The target was an E2 ubiquitin-conjugating enzyme from a flowering plant (Mesangiospermae), one of the proteins that carry activated ubiquitin on its way to substrates. The site spanned a helix, neighbouring strands and a loop, offering hydrophobic side chains among polar and charged ones.

Target sequence: MSTPAKKRLMRDFKRLQQDPPAGISGAPYDSNIMLWNAVIFGPDDTPWDGGTFKMTLQFSEDYPNKPPRVHFVSRMFHPNIYADGSICLDILQNQWSPIYDVAAILTSIQSLLSDPNPNSPANSEAARLFSENKRDYNRKVREIVEQSWTAD

The binder was a nanobody (VHH) of 124 residues.

Starting sequence: EVQLVESGGGLVQPGGSLRLSCAASGFFFELFEMSWVRQAPGKGLEWVAVISFDGSKIDYVDSVKGRFTISRDNAKKSLYLQMNSLRAEDTAVYYCARPSSFILSDSRLNLDVRGQGTLVTVSS

A model of the two together, with the target as the first chain:
């Protein structure tokens, strides 16, 4: 039997197939529509450019009333991304709205890569370099981009 | 378990027709684009056709355009390939396949799932 959460996720996936946003991709696991793989391409004209960053989304039966749990599988170096790949982003927490769908979630995360939020530090070294030594920040991000091409 | 099971292959004379069928199970067939790929004897895999989840977008390799028609029936979880005006170079094992859904899978030969295949032989 299909639950309201599963029905909404089927609609989200169909929308991704019909009108895919640039630089993002996502699909559910074969037998579990509550668990998704996704890829985000690094935004053009940023140090992230050329990166292919893999992530998972885990939904609950309260979706879309609650956001999914989202984390990067690829290694990341970003002020708002924890070492375990989890993401400090307001729409995944206290600013969640049921109107957001999977495309909106992934697009927001892609935008976060180029536009860190200084009020939500999750990686203190990345936050410090972003504010105090942009050259070293960009160099480390470029290392992460290269790692994304061969990352497990 | 995800399964794709092809049928409808056989021996046919040049200029003849065959209709291939693929029965899908173990996944939400109606949410995924599907494709046909083929492998001629001693050759590598070649992409033949692709169809979007709702049938609204269809594409073919140039060598089969105008002769082959891909279609799907989501209620029956089935994929089809109508092959008309068959030529000797169409001789191959034809596979029903689900292409990868990730951006990294720009190649139409990067497949998540492929069936066992059905042999089509075009010979006088």
């Amino acid at each position: 039997m299909s639950t309201p959460a599963k029905k909404r996720l089927m609609r989200d996936f169909k929308r991704l197939q019909q009108d895919p946003p640039a630089g993002i991709s996502g699909a559910p696991y074969d037998s579990n529509i509550m668990l998704w793989n996704a890829v985000i391409f690094g935004p053009d004209d940023t140090p992230w450019d050329g990166g292919t960053f893999k992530m998972t989304l885990q939904f609950s039966e309260d979706y879309p009333n609650k956001p999914p749990r989202v984390h990067f599988v690829s290694r990341m170096f970003h002020p708002n991304i924890y070492a375990d790949g989890s993401i400090c982003l307001d729409i995944l927490q206290n600013q969640w709205s049921p109107i957001y769908d999977v495309a909106a979630i992934l697009t927001s995360i892609q935008s976060l890569l180029s536009d860190p939020n200084p009020n939500s530090p999750a990686n203190s070294e990345a936050a410090r370099l972003f504010s105090e030594n942009k050259r070293d920040y960009n160099r480390k991000v470029r290392e992460i981009v290269e790692q994304s091409w061969t990352a497990d | 378990e995800v399964q794709l099971v092809e049928s409808g292959g056989g021996l046919v004379q040049p200029g003849g027709s065959l209709r291939l069928s693929c029965a899908a199970s173990g996944f939400f067939f109606e949410l995924f684009e599907m494709s046909w790929v083929r492998q001629a004897p001693g050759k590598g895999l070649e992409w033949v056709a692709v169809i979007s989840f709702d049938g609204s977008k269809i594409d073919y390799v140039d060598s089969v355009k105008g002769r082959f028609t891909i279609s799907r029936d989501n209620a029956k979880k089935s994929l089809y390939l109508q092959m008309n005006s068959l030529r000797a170079e169409d001789t191959a094992v034809y596979y029903c396949a689900r292409p990868s859904s990730f951006i990294l899978s720009d190649s139409r030969l990067n497949l998540d799932v492929r069936g066992q295949g059905t042999l089509v032989t075009v010979s006088s």

All structures and binding outcomes described here were computed, and none was measured at the bench. Residues are numbered sequentially along each chain, not by an antibody scheme.

In the starting model, the binder's CDR1 residues Phe28, Leu31 and Phe32 covered Met10, Phe13 and Lys14 of the target helix, while Phe53 of CDR2 lay against target Lys14, Gln17 and Gln18. From CDR3, Ser101, Phe102 and Leu104 met the target's strands, and Arg98 paired with its loop residue Asp30. Each trial was compared with the parent sequence, meaning the best design up to that point.

## Trial 1: F32Y

For the binder in complex with the target, F32Y was predicted to enhance affinity. This CDR1 residue rested against target Phe13 both before and after. Tyrosine kept the aromatic ring and added a hydroxyl, which may have suited the polar surroundings, although no new hydrogen bond appeared to explain the gain. The variant became the parent sequence.

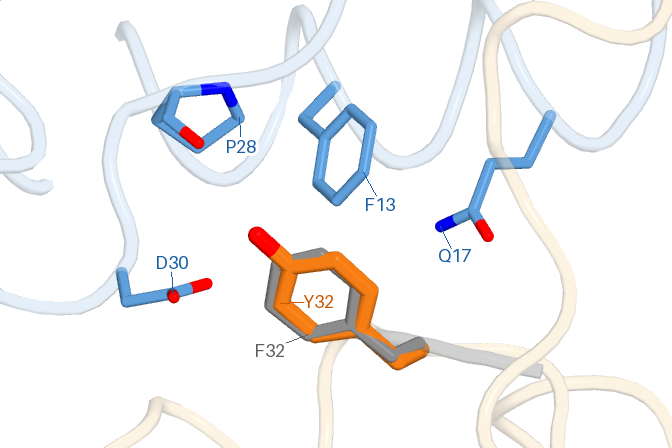
F32Y, with the old side chain in gray, the new one in orange, and target Phe13, Gln17, Pro28 and Asp30 in blue. These views use one predicted model apiece and draw its polar contacts as dashes; the discussion ignores those that don't recur across predictions.

## Trial 2: F28V

By the model's reckoning, F28V made a far weaker binder than the parent sequence. In the parent, Phe28 of CDR1 only grazed target Met10 and the stretch from Asp30 to Ile33, yet the valine variant could not be placed reliably. Such light contacts hardly explained the loss; perhaps the large ring also supported the shape of CDR1. Phe28 stayed.

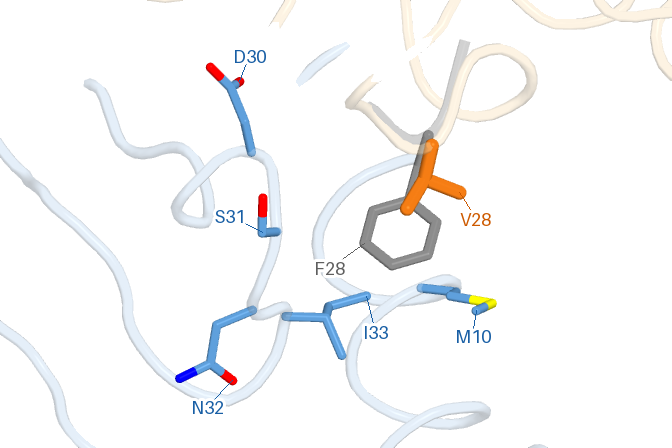
F28V beside target Met10 and Asp30 through Ile33.

## Trial 3: G26R/Y32P

G26R/Y32P left the binder's predicted hold on the target much looser. In CDR1, Gly26 had brushed target Asp30 and Tyr32 had leaned on target Phe13; afterwards, no dependable complex emerged. Proline removed the aromatic ring and restricted the backbone, while arginine added bulk and charge. Either could have been responsible, and neither was kept.

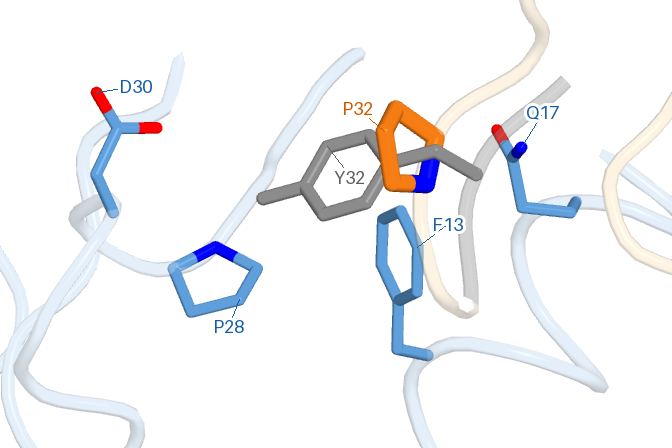
Y32P with target Phe13, Gln17, Pro28 and Asp30.

## Trial 4: L31D/Y32R

With L31D/Y32R, the modelled grip loosened sharply. Binder Leu31 had nestled against target Met10, Phe13 and Lys14, with a backbone hydrogen bond to Gln17, and its neighbour Tyr32 had shared Phe13. The variant's position was uncertain. Charged groups are costly to strip of water, so they probably suited this hydrophobic patch poorly, though their effects could not be separated. Both were dropped.

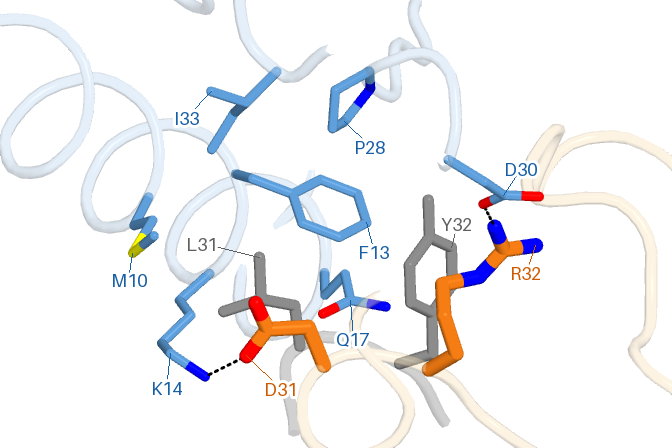
L31D/Y32R near target Met10, Phe13, Lys14 and Gln17.

## Trial 5: Y32W/F102K

Adding Y32W/F102K was predicted to make binding weaker. Binder Trp32 kept the contact with target Phe13 and also reached Ala27. In CDR3, Phe102 had lain across the target's strands at Ser25, Gly26, Asn37, Ala38 and Val39, whereas Lys102 found no lasting partner. Binder Ser101 gained a hydrogen bond to target Ser25, and binder Leu104 lost contact with target Thr52. Uncovering the strands was a plausible cause, but neither substitution was tested alone. The parent sequence stood.

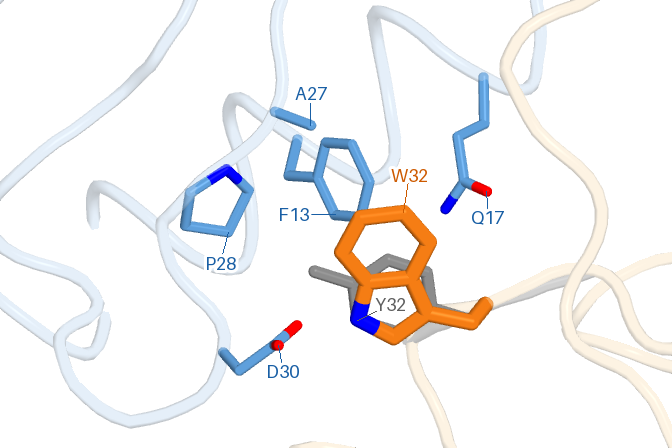
Y32W among target Phe13, Gln17, Ala27, Pro28 and Asp30.

## Trial 6: L31F

The L31F variant was expected to bind far more weakly than the parent sequence. Where binder Leu31 had fitted against target Met10, Phe13 and Lys14, phenylalanine gave no trustworthy arrangement. Hydrophobicity alone was apparently insufficient: a broad, rigid ring may not fit a space that accepts a branched aliphatic chain. Leucine was retained.

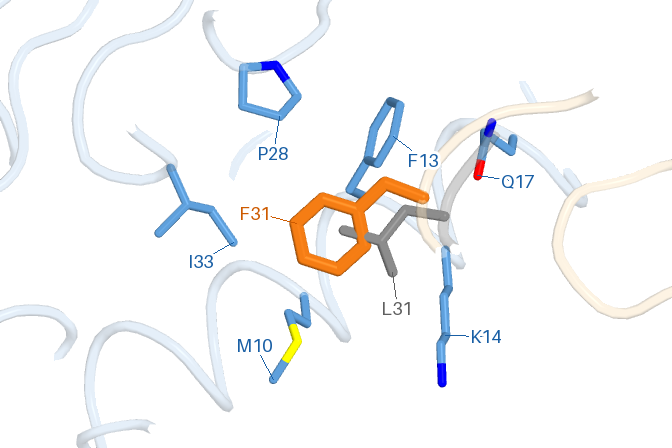
L31F with target Met10, Phe13, Lys14 and Gln17.

## Trial 7: L31Q

In the computed complex, L31Q was a strongly affinity-reducing substitution. The model could no longer settle the binder on the helix that Leu31 had contacted. Glutamine is near leucine in size but ends in a polar amide. Read alongside L31F, this suggested that the position needed both a suitable shape and a nonpolar surface. The variant was set aside.

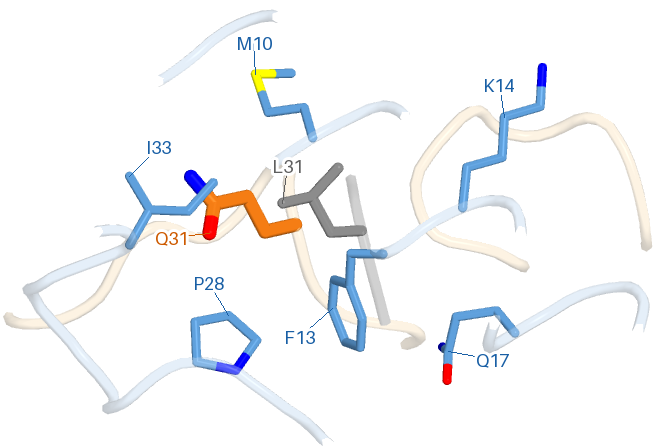
L31Q beside target Met10, Phe13, Lys14 and Gln17.

## Trial 8: Y32E

The model judged Y32E a much weaker binder than the parent sequence. The ring of binder Tyr32 had met target Phe13, and with glutamate there the binding geometry was unresolved. A carboxylate makes a poor partner for a phenyl ring's face, and nearby target Asp30 might also have repelled it. Tyr32 remained.

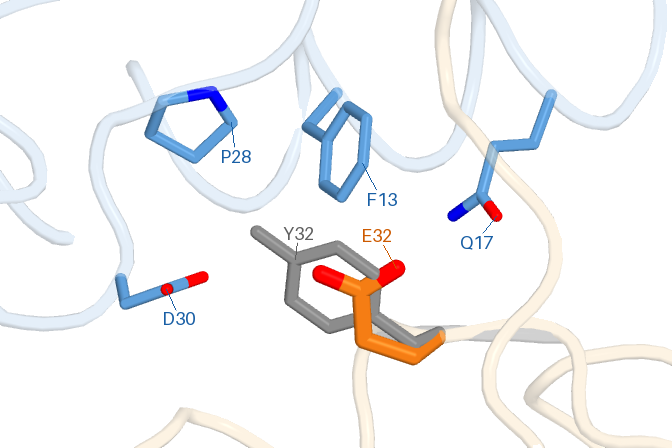
Y32E, laid onto the earlier design's pose, with target Phe13, Gln17, Pro28 and Asp30.

## Trial 9: R98F

R98F left the computed hold far looser than that of the parent sequence. Arg98, at the base of CDR3, had formed a salt bridge with target Asp30, and the variant had no clear docking position. Phenylalanine supplies neither positive charge nor side-chain hydrogen bonds, so losing that pairing was the likely cause. The substitution was discarded.

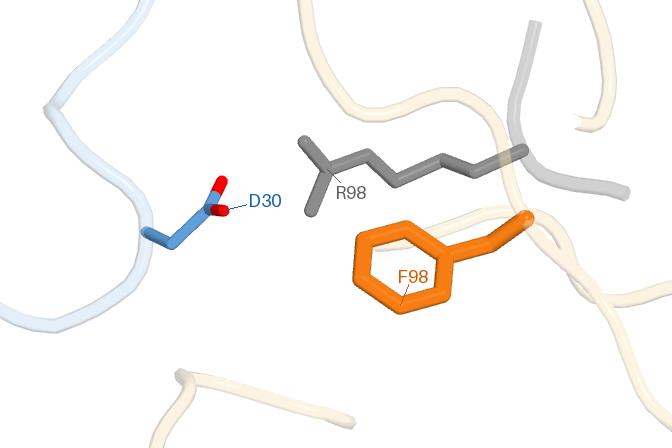
R98F and target Asp30.

## Trial 10: G26R/F53Q

The predicted grip of the G26R/F53Q variant slackened greatly. Binder Gly26 had skimmed target Asp30, while Phe53 of CDR2 had covered target Lys14, Gln17 and Gln18. Those long polar side chains have hydrocarbon stems on which a ring can rest, and glutamine would offer them less nonpolar surface. Without a reliable structure or either substitution alone, however, the cause stayed open. Neither was carried forward.

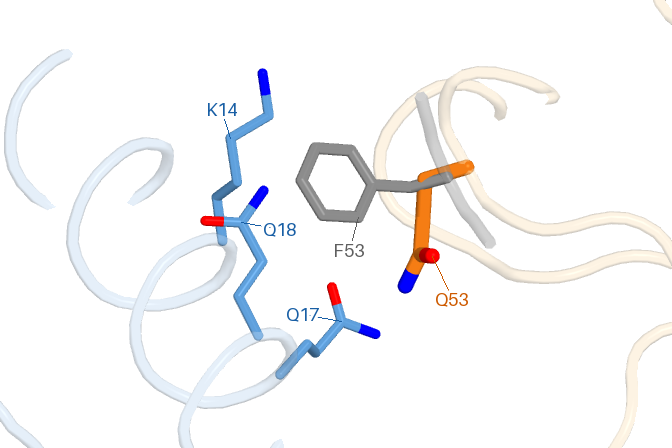
F53Q alongside target Lys14, Gln17 and Gln18.

## Trial 11: D54L

Introducing D54L was expected to weaken binding severely. Asp54 of CDR2 had made only glancing contact with target Gln18, and the leucine variant yielded no convincing complex. The contacts did not account for this, although aspartate often stabilizes turns and may have helped position binder Phe53. The parent sequence was unchanged.

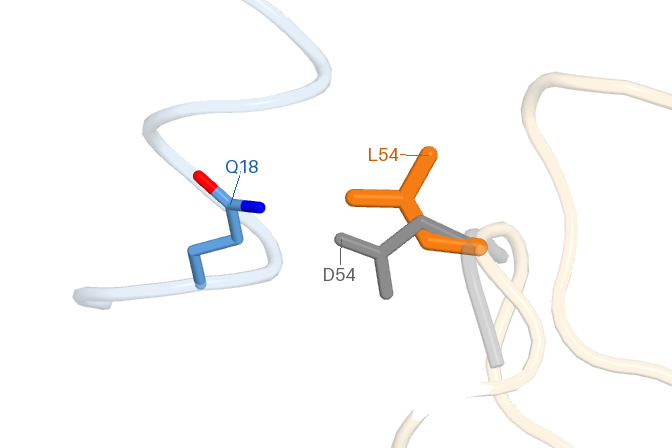
D54L near target Gln18.

## Trial 12: R98H

The R98H variant was forecast to show far weaker binding than the parent sequence. Its placement was doubtful, leaving no evidence of a replacement for the salt bridge from binder Arg98 to target Asp30. Histidine is shorter than arginine and mostly uncharged at neutral pH, so it probably lacked both reach and charge. Arg98 was kept.

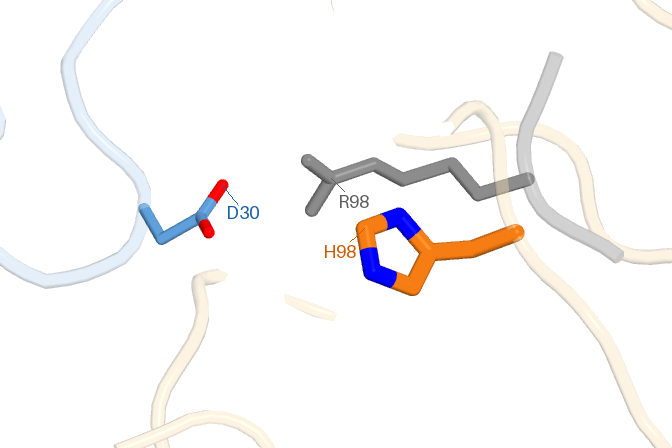
R98H with target Asp30.

## Trial 13: E33D

E33D was computed to reduce affinity greatly. Glu33 of CDR1 had scarcely met target Gln17, yet shortening it by one methylene, with its charge preserved, left the model unsure where the binder sat. The contacts offered no explanation, a reminder that conservative chemistry does not guarantee a small effect. Glutamate stayed.

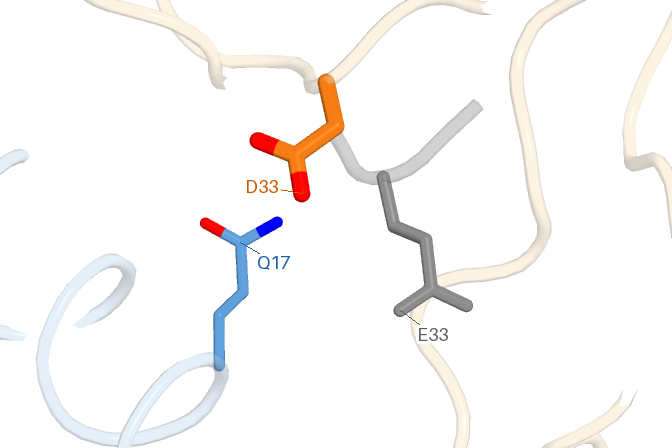
E33D beside target Gln17.

## Trial 14: F102I

By the model's estimate, F102I made a stronger binder than the parent sequence. In CDR3, Ile102 kept phenylalanine's contacts with target Gly26, Asn37 and Val39, gave up Ser25 and Ala38, and added Ala27. Elsewhere, binder Phe27 parted from target Asp30, and binder Leu104 from target Thr52. The gain therefore seemed to reflect fit more than extent of contact, with a compact hydrophobic side chain perhaps sitting better on the strands. This variant, carrying F32Y/F102I, became the parent sequence.

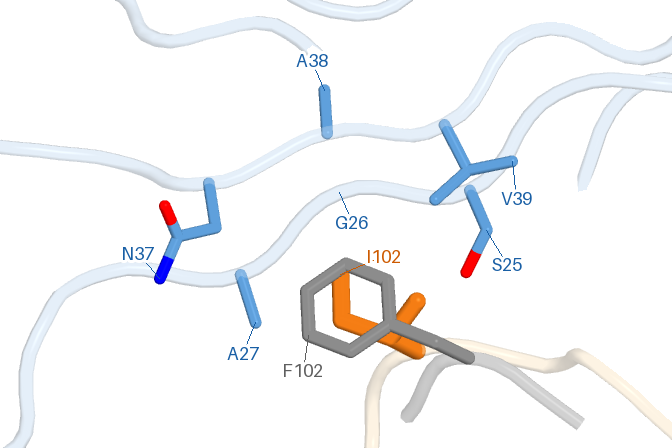
F102I with target Ser25 through Ala27 and Asn37 through Val39.

## Trial 15: F53Y/R98E

F53Y/R98E left the modelled hold much looser. In the parent sequence, Phe53 had rested on target Lys14 and Gln18, and Arg98 had paired with target Asp30; the variant's contacts could not be assigned. Glutamate would set one negative charge against another, consistent with the earlier losses at position 98. The effect of tyrosine's added hydroxyl remained unknown, and both substitutions were dropped.

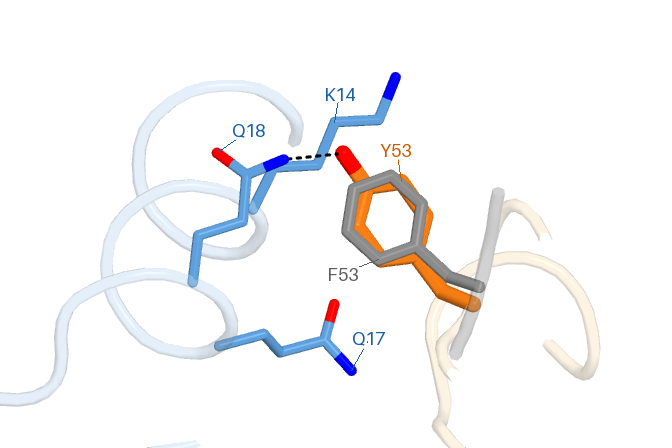
F53Y near target Lys14, Gln17 and Gln18.

## Trial 16: Y32E/S101D

With Y32E/S101D, the computed grip loosened drastically. Binder Tyr32 and Ser101 had both touched target Phe13, the serine also making a backbone hydrogen bond to target Ser25. No well-defined complex was found with acids at these positions. Because Y32E had already caused a large loss alone, the trial said little about S101D. The parent sequence was retained.

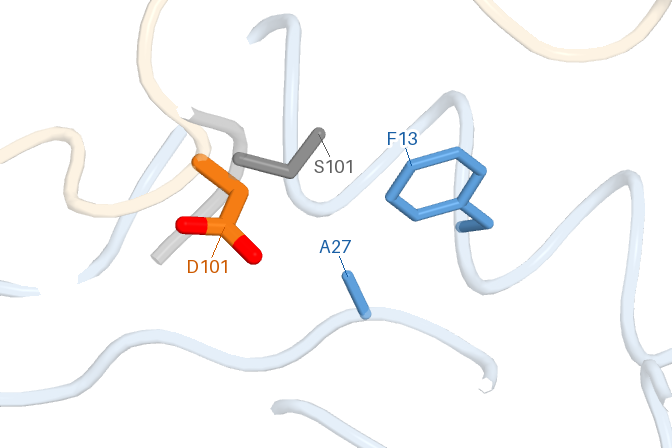
S101D with target Phe13 and Ala27.

## Trial 17: D54S

Adding D54S was predicted to make binding much weaker. Binder Asp54 had only brushed target Gln18, but the serine variant could not be positioned with any certainty. Since small, polar serine and hydrophobic leucine both fared poorly, the carboxylate itself may have mattered, for reasons the contacts did not reveal. Aspartate was kept.

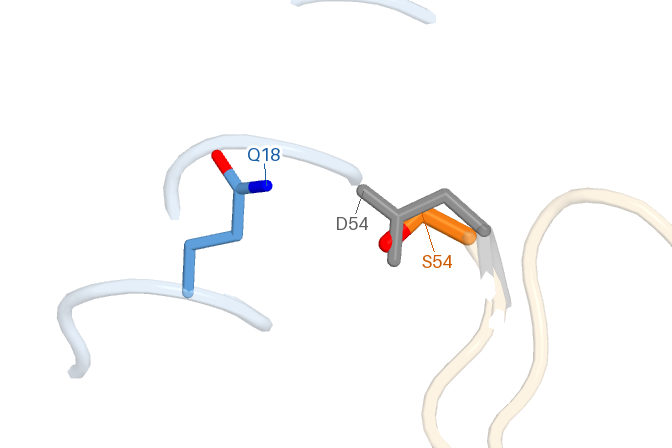
D54S and target Gln18.

## Trial 18: G26Y/S101P

The G26Y/S101P variant was expected to show stronger binding than the parent sequence. In CDR1, Tyr26 only grazed target Asp30, as glycine had, while neighbouring Phe27 regained its contact with that aspartate. In CDR3, Pro101 kept serine's contact with target Phe13 and its backbone hydrogen bond to Ser25, and added packing against Ala27. Proline may have stiffened the loop while supplying nonpolar surface, but the gain could not be assigned to either substitution. Both were carried forward.

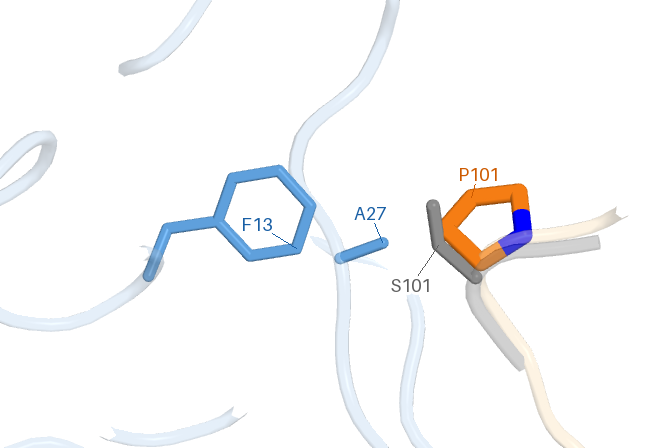
S101P beside target Phe13 and Ala27.

## The design and its site

The best design overall carried G26Y/F32Y/S101P/F102I. It was predicted to bind far better than the start, with moderate confidence in the modelled interface.

Final sequence: EVQLVESGGGLVQPGGSLRLSCAASYFFFELYEMSWVRQAPGKGLEWVAVISFDGSKIDYVDSVKGRFTISRDNAKKSLYLQMNSLRAEDTAVYYCARPSPIILSDSRLNLDVRGQGTLVTVSS

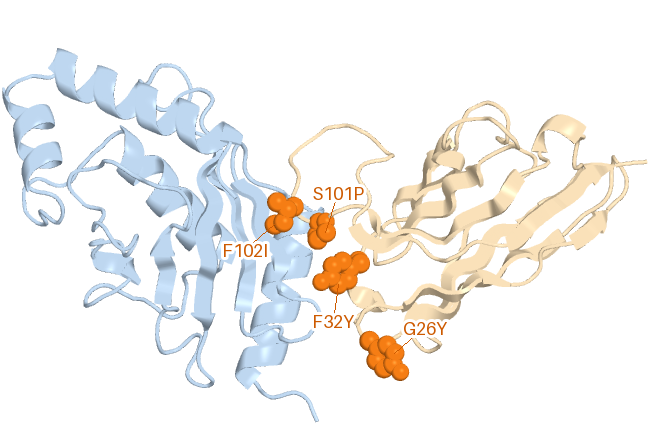
The whole final complex, with the target in pale blue, the binder in pale orange, and side chains that differ from the start as orange spheres.

On the target helix, the predictions favored well-fitted hydrophobic cover: binder Leu31 against Met10, Phe13 and Lys14, and an aromatic residue at binder position 32, tyrosine ahead of phenylalanine, against Phe13. The best design also kept the rings of Phe28, on target Met10, and Phe53, on target Lys14 and Gln18. At target Asp30, the predictions favored the long, positive side chain of binder Arg98, with binder Val2 and Phe27 packed alongside.

Over the strands, they favored a compact, nonpolar stretch of CDR3. Binder Ile102 covered target Ser25, Gly26, Ala27 and Val39, binder Leu104 also met Val39, and binder Pro101 and Ile103 made backbone hydrogen bonds to Ser25. Pro101 and Tyr26 were supported only as a pair.

The predictions argued against polar or aromatic replacements for binder Leu31, an acid at position 32, shrinking Phe28 and giving up the Arg98 salt bridge. They also favored leaving the binder's Glu33 and Asp54 in place, however little those residues appeared to touch the target.